# Reading the surface of a bacterial PUA domain with a nanobody

An arginine sits on one strand of this bacterial PUA domain-containing protein, offering a binder both a positive charge and a long stalk to lean on. A glutamate on a nearby strand and a serine-bearing loop fill out the site.

The target: MPKKGLAARERWIAFGTKPKGRISVDDGAKEALLNGKSLLSVGITVLEGNFETGDIVSVIDRESSEFARGKAGLSSKQLDKVKGSRYDKEIIHRDNIVIL

The starting nanobody: QVQLVESGGGLVQAGDSLRLSCAASGRTSSLNSMAWFRQAPGKEREFVAAISLEFDTTYYADSVRGRFTISKDNAKNTVNLRMNSLKSEDTAIYYCAARERPLPLYYRDPSRYDYWGQGTQVTVSS

Backbone model:
Amino acid sequence: MPKKGLAARERWIAFGTKPKGRISVDDGAKEALLNGKSLLSVGITVLEGNFETGDIVSVIDRESSEFARGKAGLSSKQLDKVKGSRYDKEIIHRDNIVIL
Amino acid sequence: QVQLVESGGGLVQAGDSLRLSCAASGRTSSLNSMAWFRQAPGKEREFVAAISLEFDTTYYADSVRGRFTISKDNAKNTVNLRMNSLKSEDTAIYYCAARERPLPLYYRDPSRYDYWGQGTQVTVSS
């Protein structure tokens, strides 16, 4: 359940559109997101769907449970090239992540 | 419950193509992903291909990439495996598997799948 008092942009991320894809993250990345950090490429394990920069994606943990949504900073094609590796830009900026 | 039934197996020659189908019945709306595994005589069951039913994302074992294609047909509640350029080492019993949750992190692991078919034999002669 999203936090009380979500801004309009956060409501659009969480409820305004159907996610175009889904990103699986490891435990370290989940902890980072829950602590208000951005999603980085190194914590990403599996991608599903075809999406572009700016599309909303679902974020799931290792148990396949959705715990966040966010506005992708890369396309799925770009992300597939860098996932699991160090990459200089965040995959989803913390301001574009909604914890569910 | 979900039941899976494979079909389309048979005896073919090396270089031939073959199409397997997996028909799902029961509470099929609960399924999120499906996969094909195979087991050759004397070997462990090994991953072949998987598909996300929500997003149509596909995954393949390296040994079949470029030759096999997994796809779904929502109208018939089936998942298909089109196998081109078959080799003798593709000889195996092919099993359909399904899972209610999104594709697992370890989608190659048979223990991560909830439902299994009985299998269909594919034999590739030289």

Nothing here has been assayed: every structure and every effect on binding is a model's prediction. Residues are numbered sequentially along each chain, not by an antibody scheme.

That arginine is the target's Arg22, met at the start by the binder's Asn32 in CDR1 and Glu54 in CDR2. The rest of the CDR2 contacts gather around the target's Glu48, while CDR3 reaches Thr45 and Ser64. Each mutant is compared with the parent, meaning the best design so far.

## The CDR2 and CDR3 footholds

The binder's Thr57 rests against the target's Glu48 and hydrogen-bonds to the Gly49 backbone, while its Leu105 lies on Thr45. Would T57S+L105K be expected to raise or lower binding? Raise it, most likely, and this mutant becomes the parent. Ser57 keeps the backbone bond and Lys105 still meets Thr45, though Ser57 leaves Glu48 and the binder's Tyr59 loses touch with Val46. The contacts don't explain the gain, and neither edit can claim it alone.

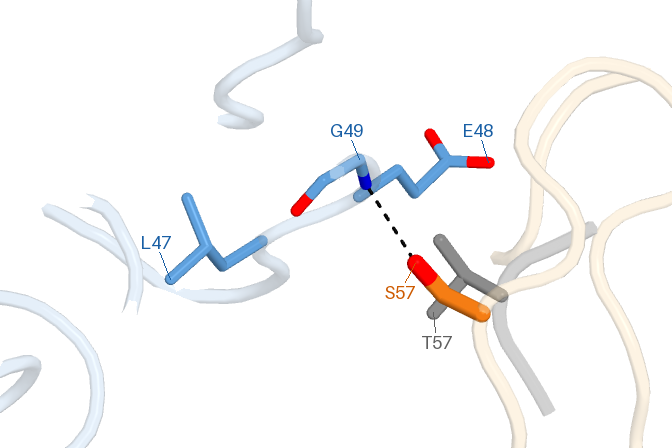
T57S beside the target's Leu47, Glu48 and Gly49, with the old side chain gray, the new one orange and target residues blue. The close-ups each come from a single predicted structure, whose polar contacts are dashed; only those that persist from model to model count as bonds in the text.

Leu103 in CDR3 only grazes the target's Ser24, Val46 and Glu48. Is L103N a worse binder than the parent? Yes, far worse by prediction, with no reliable placement on the target. Such light contacts hardly account for that, but the hydrophobic leucine may support the loop's shape in a way polar asparagine cannot.

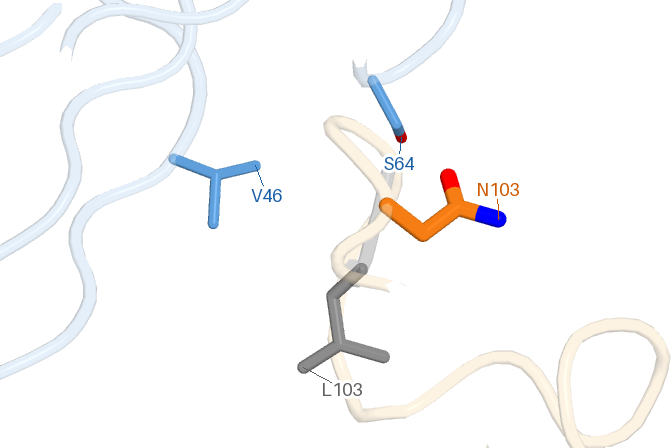
L103N with the target's Val46 and Ser64.

The binder's Phe55 spreads across the target's Lys20, Gly21, Arg22, Glu48 and Gly49. Its Pro102 nestles against Arg22, Ile60 and Ser64, with a backbone hydrogen bond to that serine. How does F55E+P102E affect recognition? Predicted recognition suffers badly, and no convincing complex forms. Even with Arg22 nearby, two carboxylates are probably poor substitutes for two close-fitting rings, though their effects can't be separated.

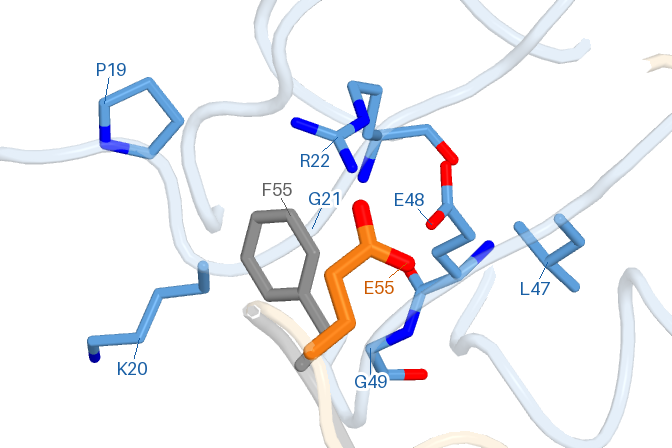
F55E, laid onto the parent's pose, among the target's Lys20, Gly21, Arg22, Glu48 and Gly49.

The binder's Ser57 bonds to the target's Gly49 backbone, and its Tyr107 just brushes Val46. Is binding impaired by S57G+Y107H? Yes, severely, in the prediction, and the docking becomes uncertain. Glycine has no side chain to make that bond and may loosen CDR2, but the histidine could contribute too.

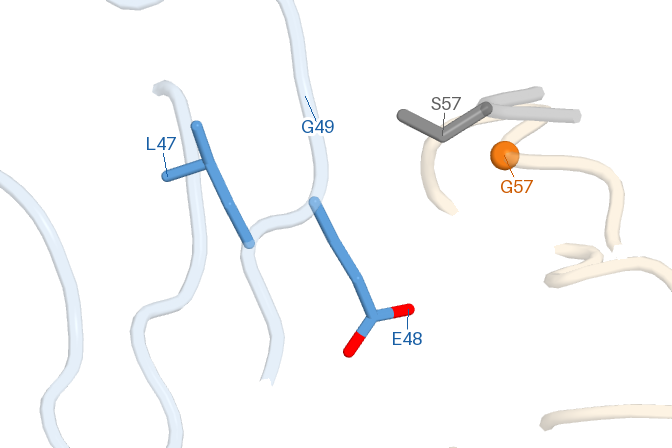
S57G next to the target's Leu47, Glu48 and Gly49.

## Around Arg22 and Ser64

The binder's Arg99 makes only glancing contact with the target's Ser64, while Pro102 fits against Arg22, Ile60 and Ser64. Would passing over R99Y+P102N mean missing a better binder? No, predicted binding declines steeply, leaving no trustworthy pose. Proline restricts the backbone as well as filling space, so asparagine may cost CDR3 its shape. Losing the arginine could also matter.

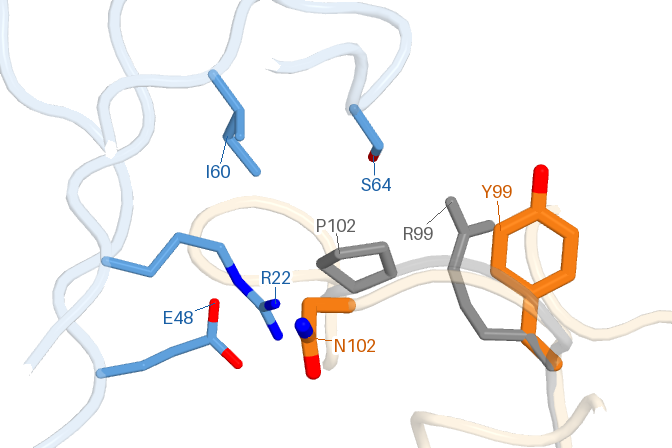
R99Y+P102N, laid onto the parent's pose, with the target's Arg22, Glu48, Ile60 and Ser64.

The binder's Asn32 hydrogen-bonds to the target's Arg22, and Phe55 covers that arginine and its neighbours. Is N32Q+F55T a good idea or a bad one? A bad one: computed binding drops sharply, and the nanobody finds no clear seat. Threonine is probably too small to replace the ring, and glutamine's extra length may misplace the amide.

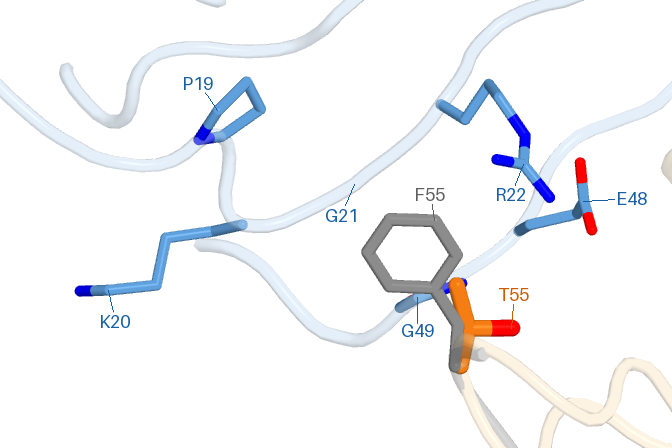
F55T, laid onto the parent's pose, near the target's Lys20, Gly21, Arg22, Glu48 and Gly49.

With the binder's Ser57 bonded to the Gly49 backbone and its Pro102 against Arg22, Ile60 and Ser64, should S57T+P102N strengthen or weaken binding? Weaken it greatly, most likely, and again the pose is unresolved. The starting design docks with threonine at 57, so suspicion falls on the lost proline, although that edit is not tested alone.

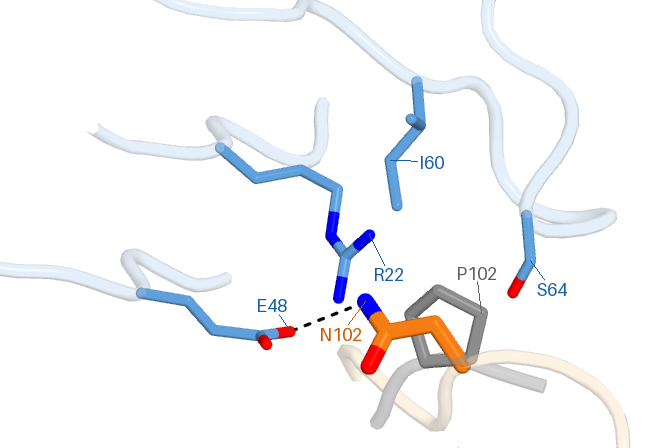
P102N with the target's Arg22, Glu48, Ile60 and Ser64.

## Along the strand from Thr45 to Glu48

The binder's Tyr59 hydrogen-bonds to the backbone of the target's Leu47. Does Y59V bind less well than the parent? Yes, much less well, according to the model, which cannot place it with confidence. Valine has neither the hydroxyl nor the broad ring, and probably cannot reach the strand.

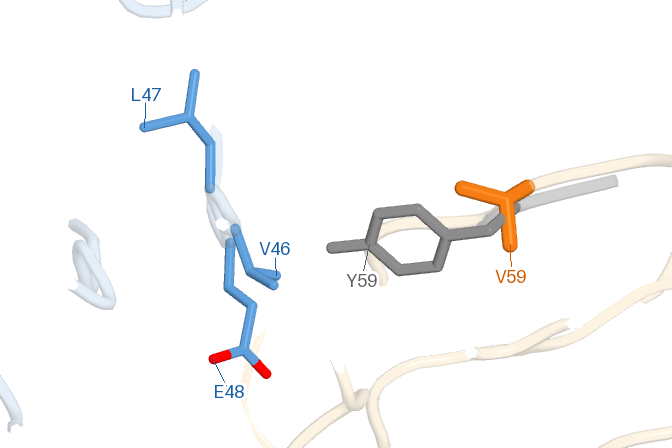
Y59V beside the target's Val46, Leu47 and Glu48.

Ser33 in CDR1 has no lasting contact with the target, whereas Tyr59 has its bond to Leu47. What does S33A+Y59W do to recognition? Predicted recognition improves, and both edits are carried forward. Ala33 stays out of contact, while Trp59 gives up the Leu47 bond and lies against the target's Glu48. This suggests that a large aromatic surface matters more here than the hydroxyl, though alanine may help indirectly.

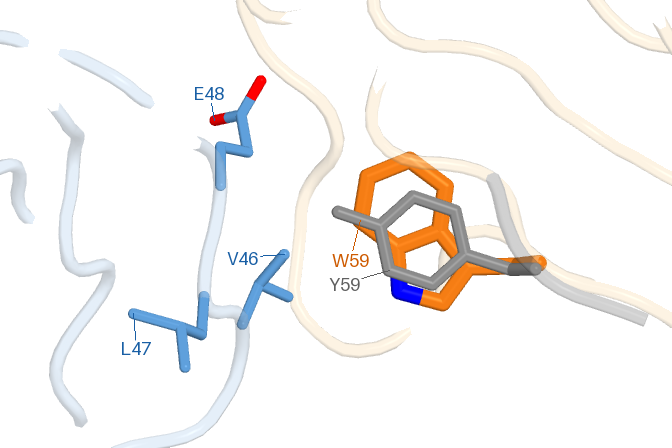
Y59W beside the target's Val46, Leu47 and Glu48.

The binder's Ser57 still touches the target only through its bond to the Gly49 backbone. Does S57N impair binding? Not at all; the model has it enhanced, and this mutant is the new parent. Asn57 keeps the bond and also leans on Glu48. Threonine can make both contacts too, so any special advantage may lie in how the amide fits.

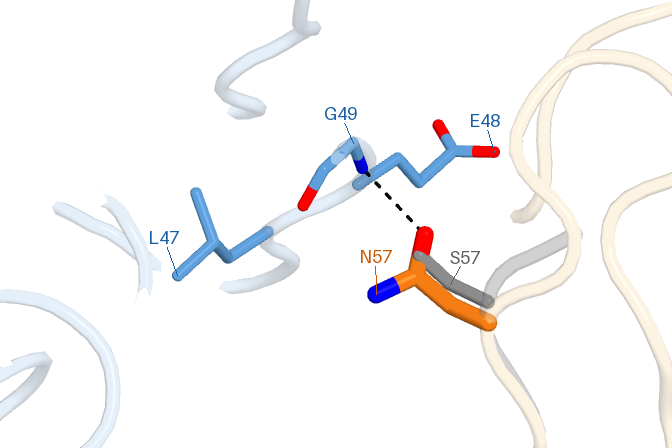
S57N next to the target's Leu47, Glu48 and Gly49.

The binder's Trp59 lies on the target's Glu48, and its Lys105 on Thr45. Would skipping W59A+K105W mean overlooking a better binder? No, expected binding falls a long way, with no dependable complex. Removing the ring at 59 plausibly does harm, as with valine, and tryptophan may also be too bulky at 105.

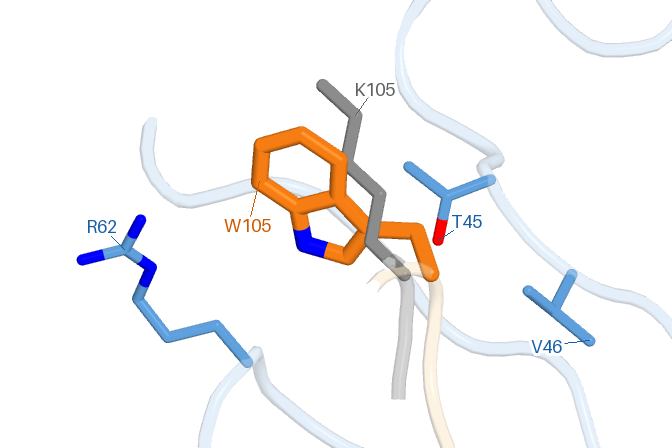
K105W with the target's Thr45, Val46 and Arg62.

## The Ser64 loop and the surrounding contacts

In this parent, Arg101 rests on the target's Ser64 and hydrogen-bonds to Ser65. Is R101E good or bad for binding? Bad; predicted binding drops, and the parent stays. Glu101 still touches Ser64 but loses the Ser65 bond, and a bond from the binder's Arg99 to Ser64 disappears too. The shorter side chain may fall short of Ser65, and its negative charge may sit poorly near the target's Glu63.

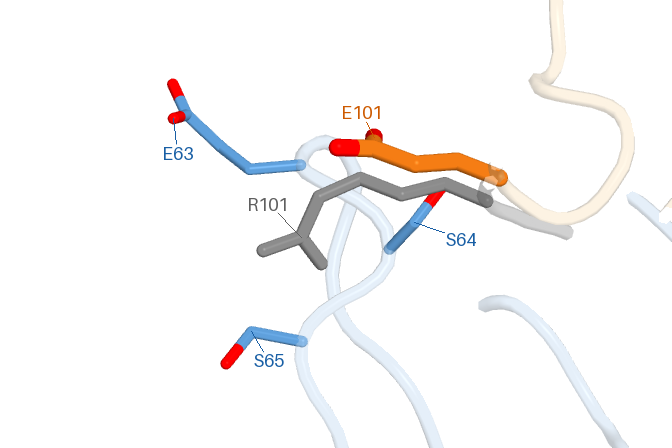
R101E by the target's Glu63, Ser64 and Ser65.

The binder's Glu54 forms a salt bridge with the target's Arg22, while Leu103 skims Ser24, Val46 and Ser64. Is E54L+L103W likely to raise or lower binding? Lower it a great deal, the model says, and no firm pose emerges. Leucine cannot pair with arginine's charge, and tryptophan may crowd CDR3; either could be responsible.

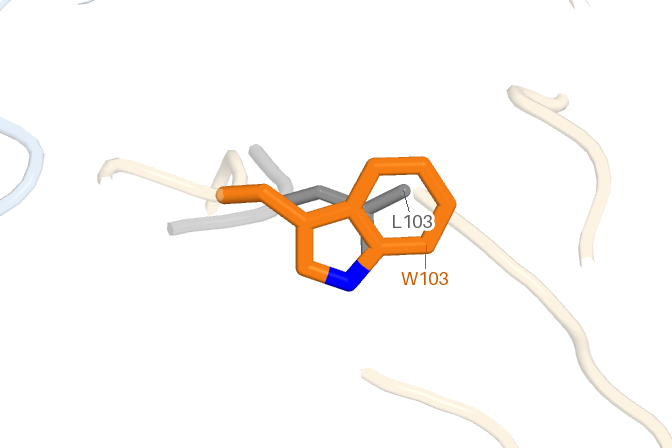
L103W, with no target residue close enough to be drawn.

The binder's Asn57 contacts the target's Glu48 and the Gly49 backbone, and Leu103 has only those faint contacts. Is N57T+L103F worse than the parent? Yes, it is predicted to be far worse. Yet Thr57 keeps the same contacts, and Phe103 merely adds a brush with Ile60. The clearest loss lies elsewhere, in the bond from the binder's Asn32 to Arg22, hinting that the loops shift to accommodate the edits.

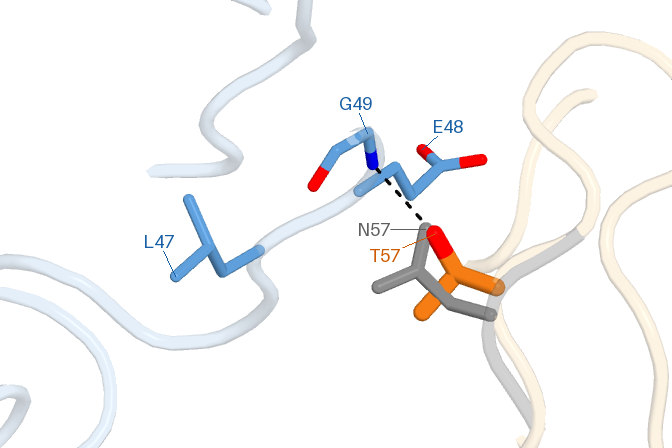
N57T next to the target's Leu47, Glu48 and Gly49.

The binder's Asn32 bonds to the target's Arg22, and Arg101 engages Ser64 and Ser65. How does recognition fare with N32W+R101Y? It suffers heavily in the prediction, and the docking is left in doubt. Large rings replace two polar side chains, probably disturbing hydrogen bonds in both places.

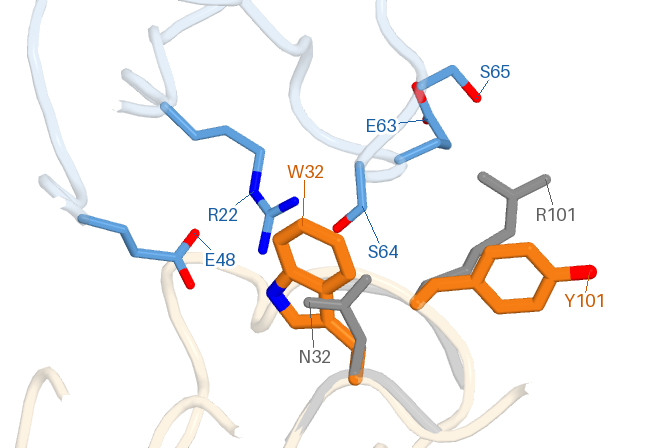
N32W+R101Y, laid onto the parent's pose, with the target's Arg22, Glu48, Glu63, Ser64 and Ser65.

The binder's Asn57 and Trp59 both lean on the target's Glu48, with Asn57 also bonded to the Gly49 backbone. Is binding impaired by N57Y+W59Y? Yes, greatly, as modelled. Tyr57 stretches along Leu47, Glu48, Gly49 and Asn50 but lacks the backbone bond, while Tyr59 regains its bond to Leu47. In CDR3, Arg99 and Arg101 both lose their hold on Ser64, so the extra bulk at 57 may tilt the binder.

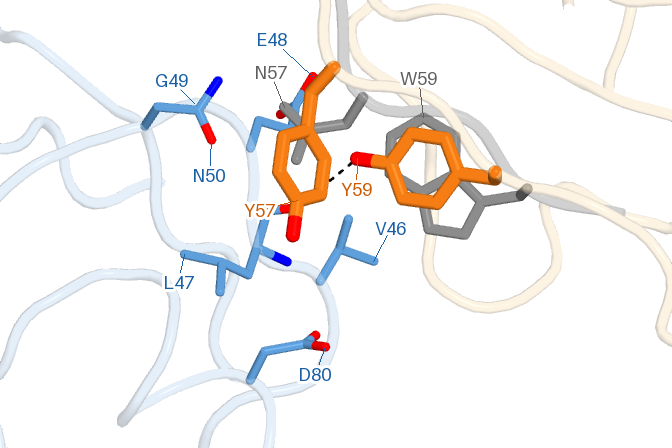
N57Y+W59Y with the target's Val46, Leu47, Glu48, Gly49 and Asn50.

## What this target wants

The best design overall carries S33A+T57N+Y59W+L105K. It is predicted to bind far better than the start, though confidence in its interface is only moderate.

Its sequence: QVQLVESGGGLVQAGDSLRLSCAASGRTSSLNAMAWFRQAPGKEREFVAAISLEFDNTWYADSVRGRFTISKDNAKNTVNLRMNSLKSEDTAIYYCAARERPLPKYYRDPSRYDYWGQGTQVTVSS

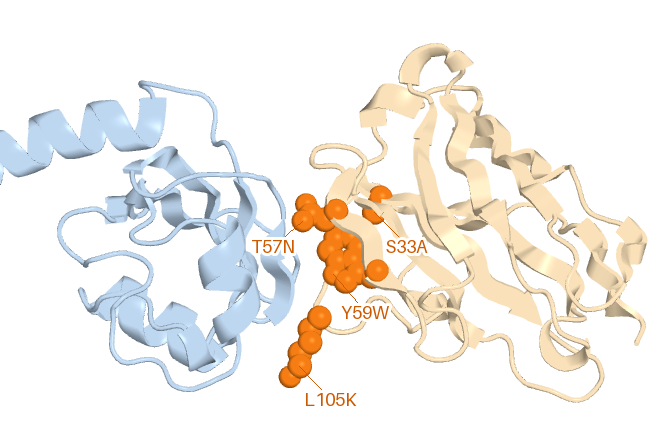
The final complex, with the target pale blue, the binder pale orange and side chains that differ from the start as orange spheres.

Around the target's Arg22, the predictions favor the binder's Asn32 for a hydrogen bond, Glu54 for a salt bridge, and the rings of Phe55 and Pro102 for close packing. These positions are only edited in pairs, so their individual importance is inferred.

Along the target's Glu48 and Gly49, they favor a compact hydrogen-bonding side chain at binder position 57, preferably asparagine, and a large aromatic at 59, with tryptophan in the best design. The binder's Ser52, never edited, also bonds to Glu48.

In CDR3, they favor arginines at 99 and 101 facing the target's Ser64 and Ser65, leucine at 103 despite its light contact, and lysine at 105 against Thr45, though the lysine's benefit is not isolated. They argue against small side chains at 59, a negative charge at 101 and asparagine at 103. Less directly, they warn against replacing Phe55 or Pro102 with polar residues, and against adding bulky rings at 32, 57, 103 or 105.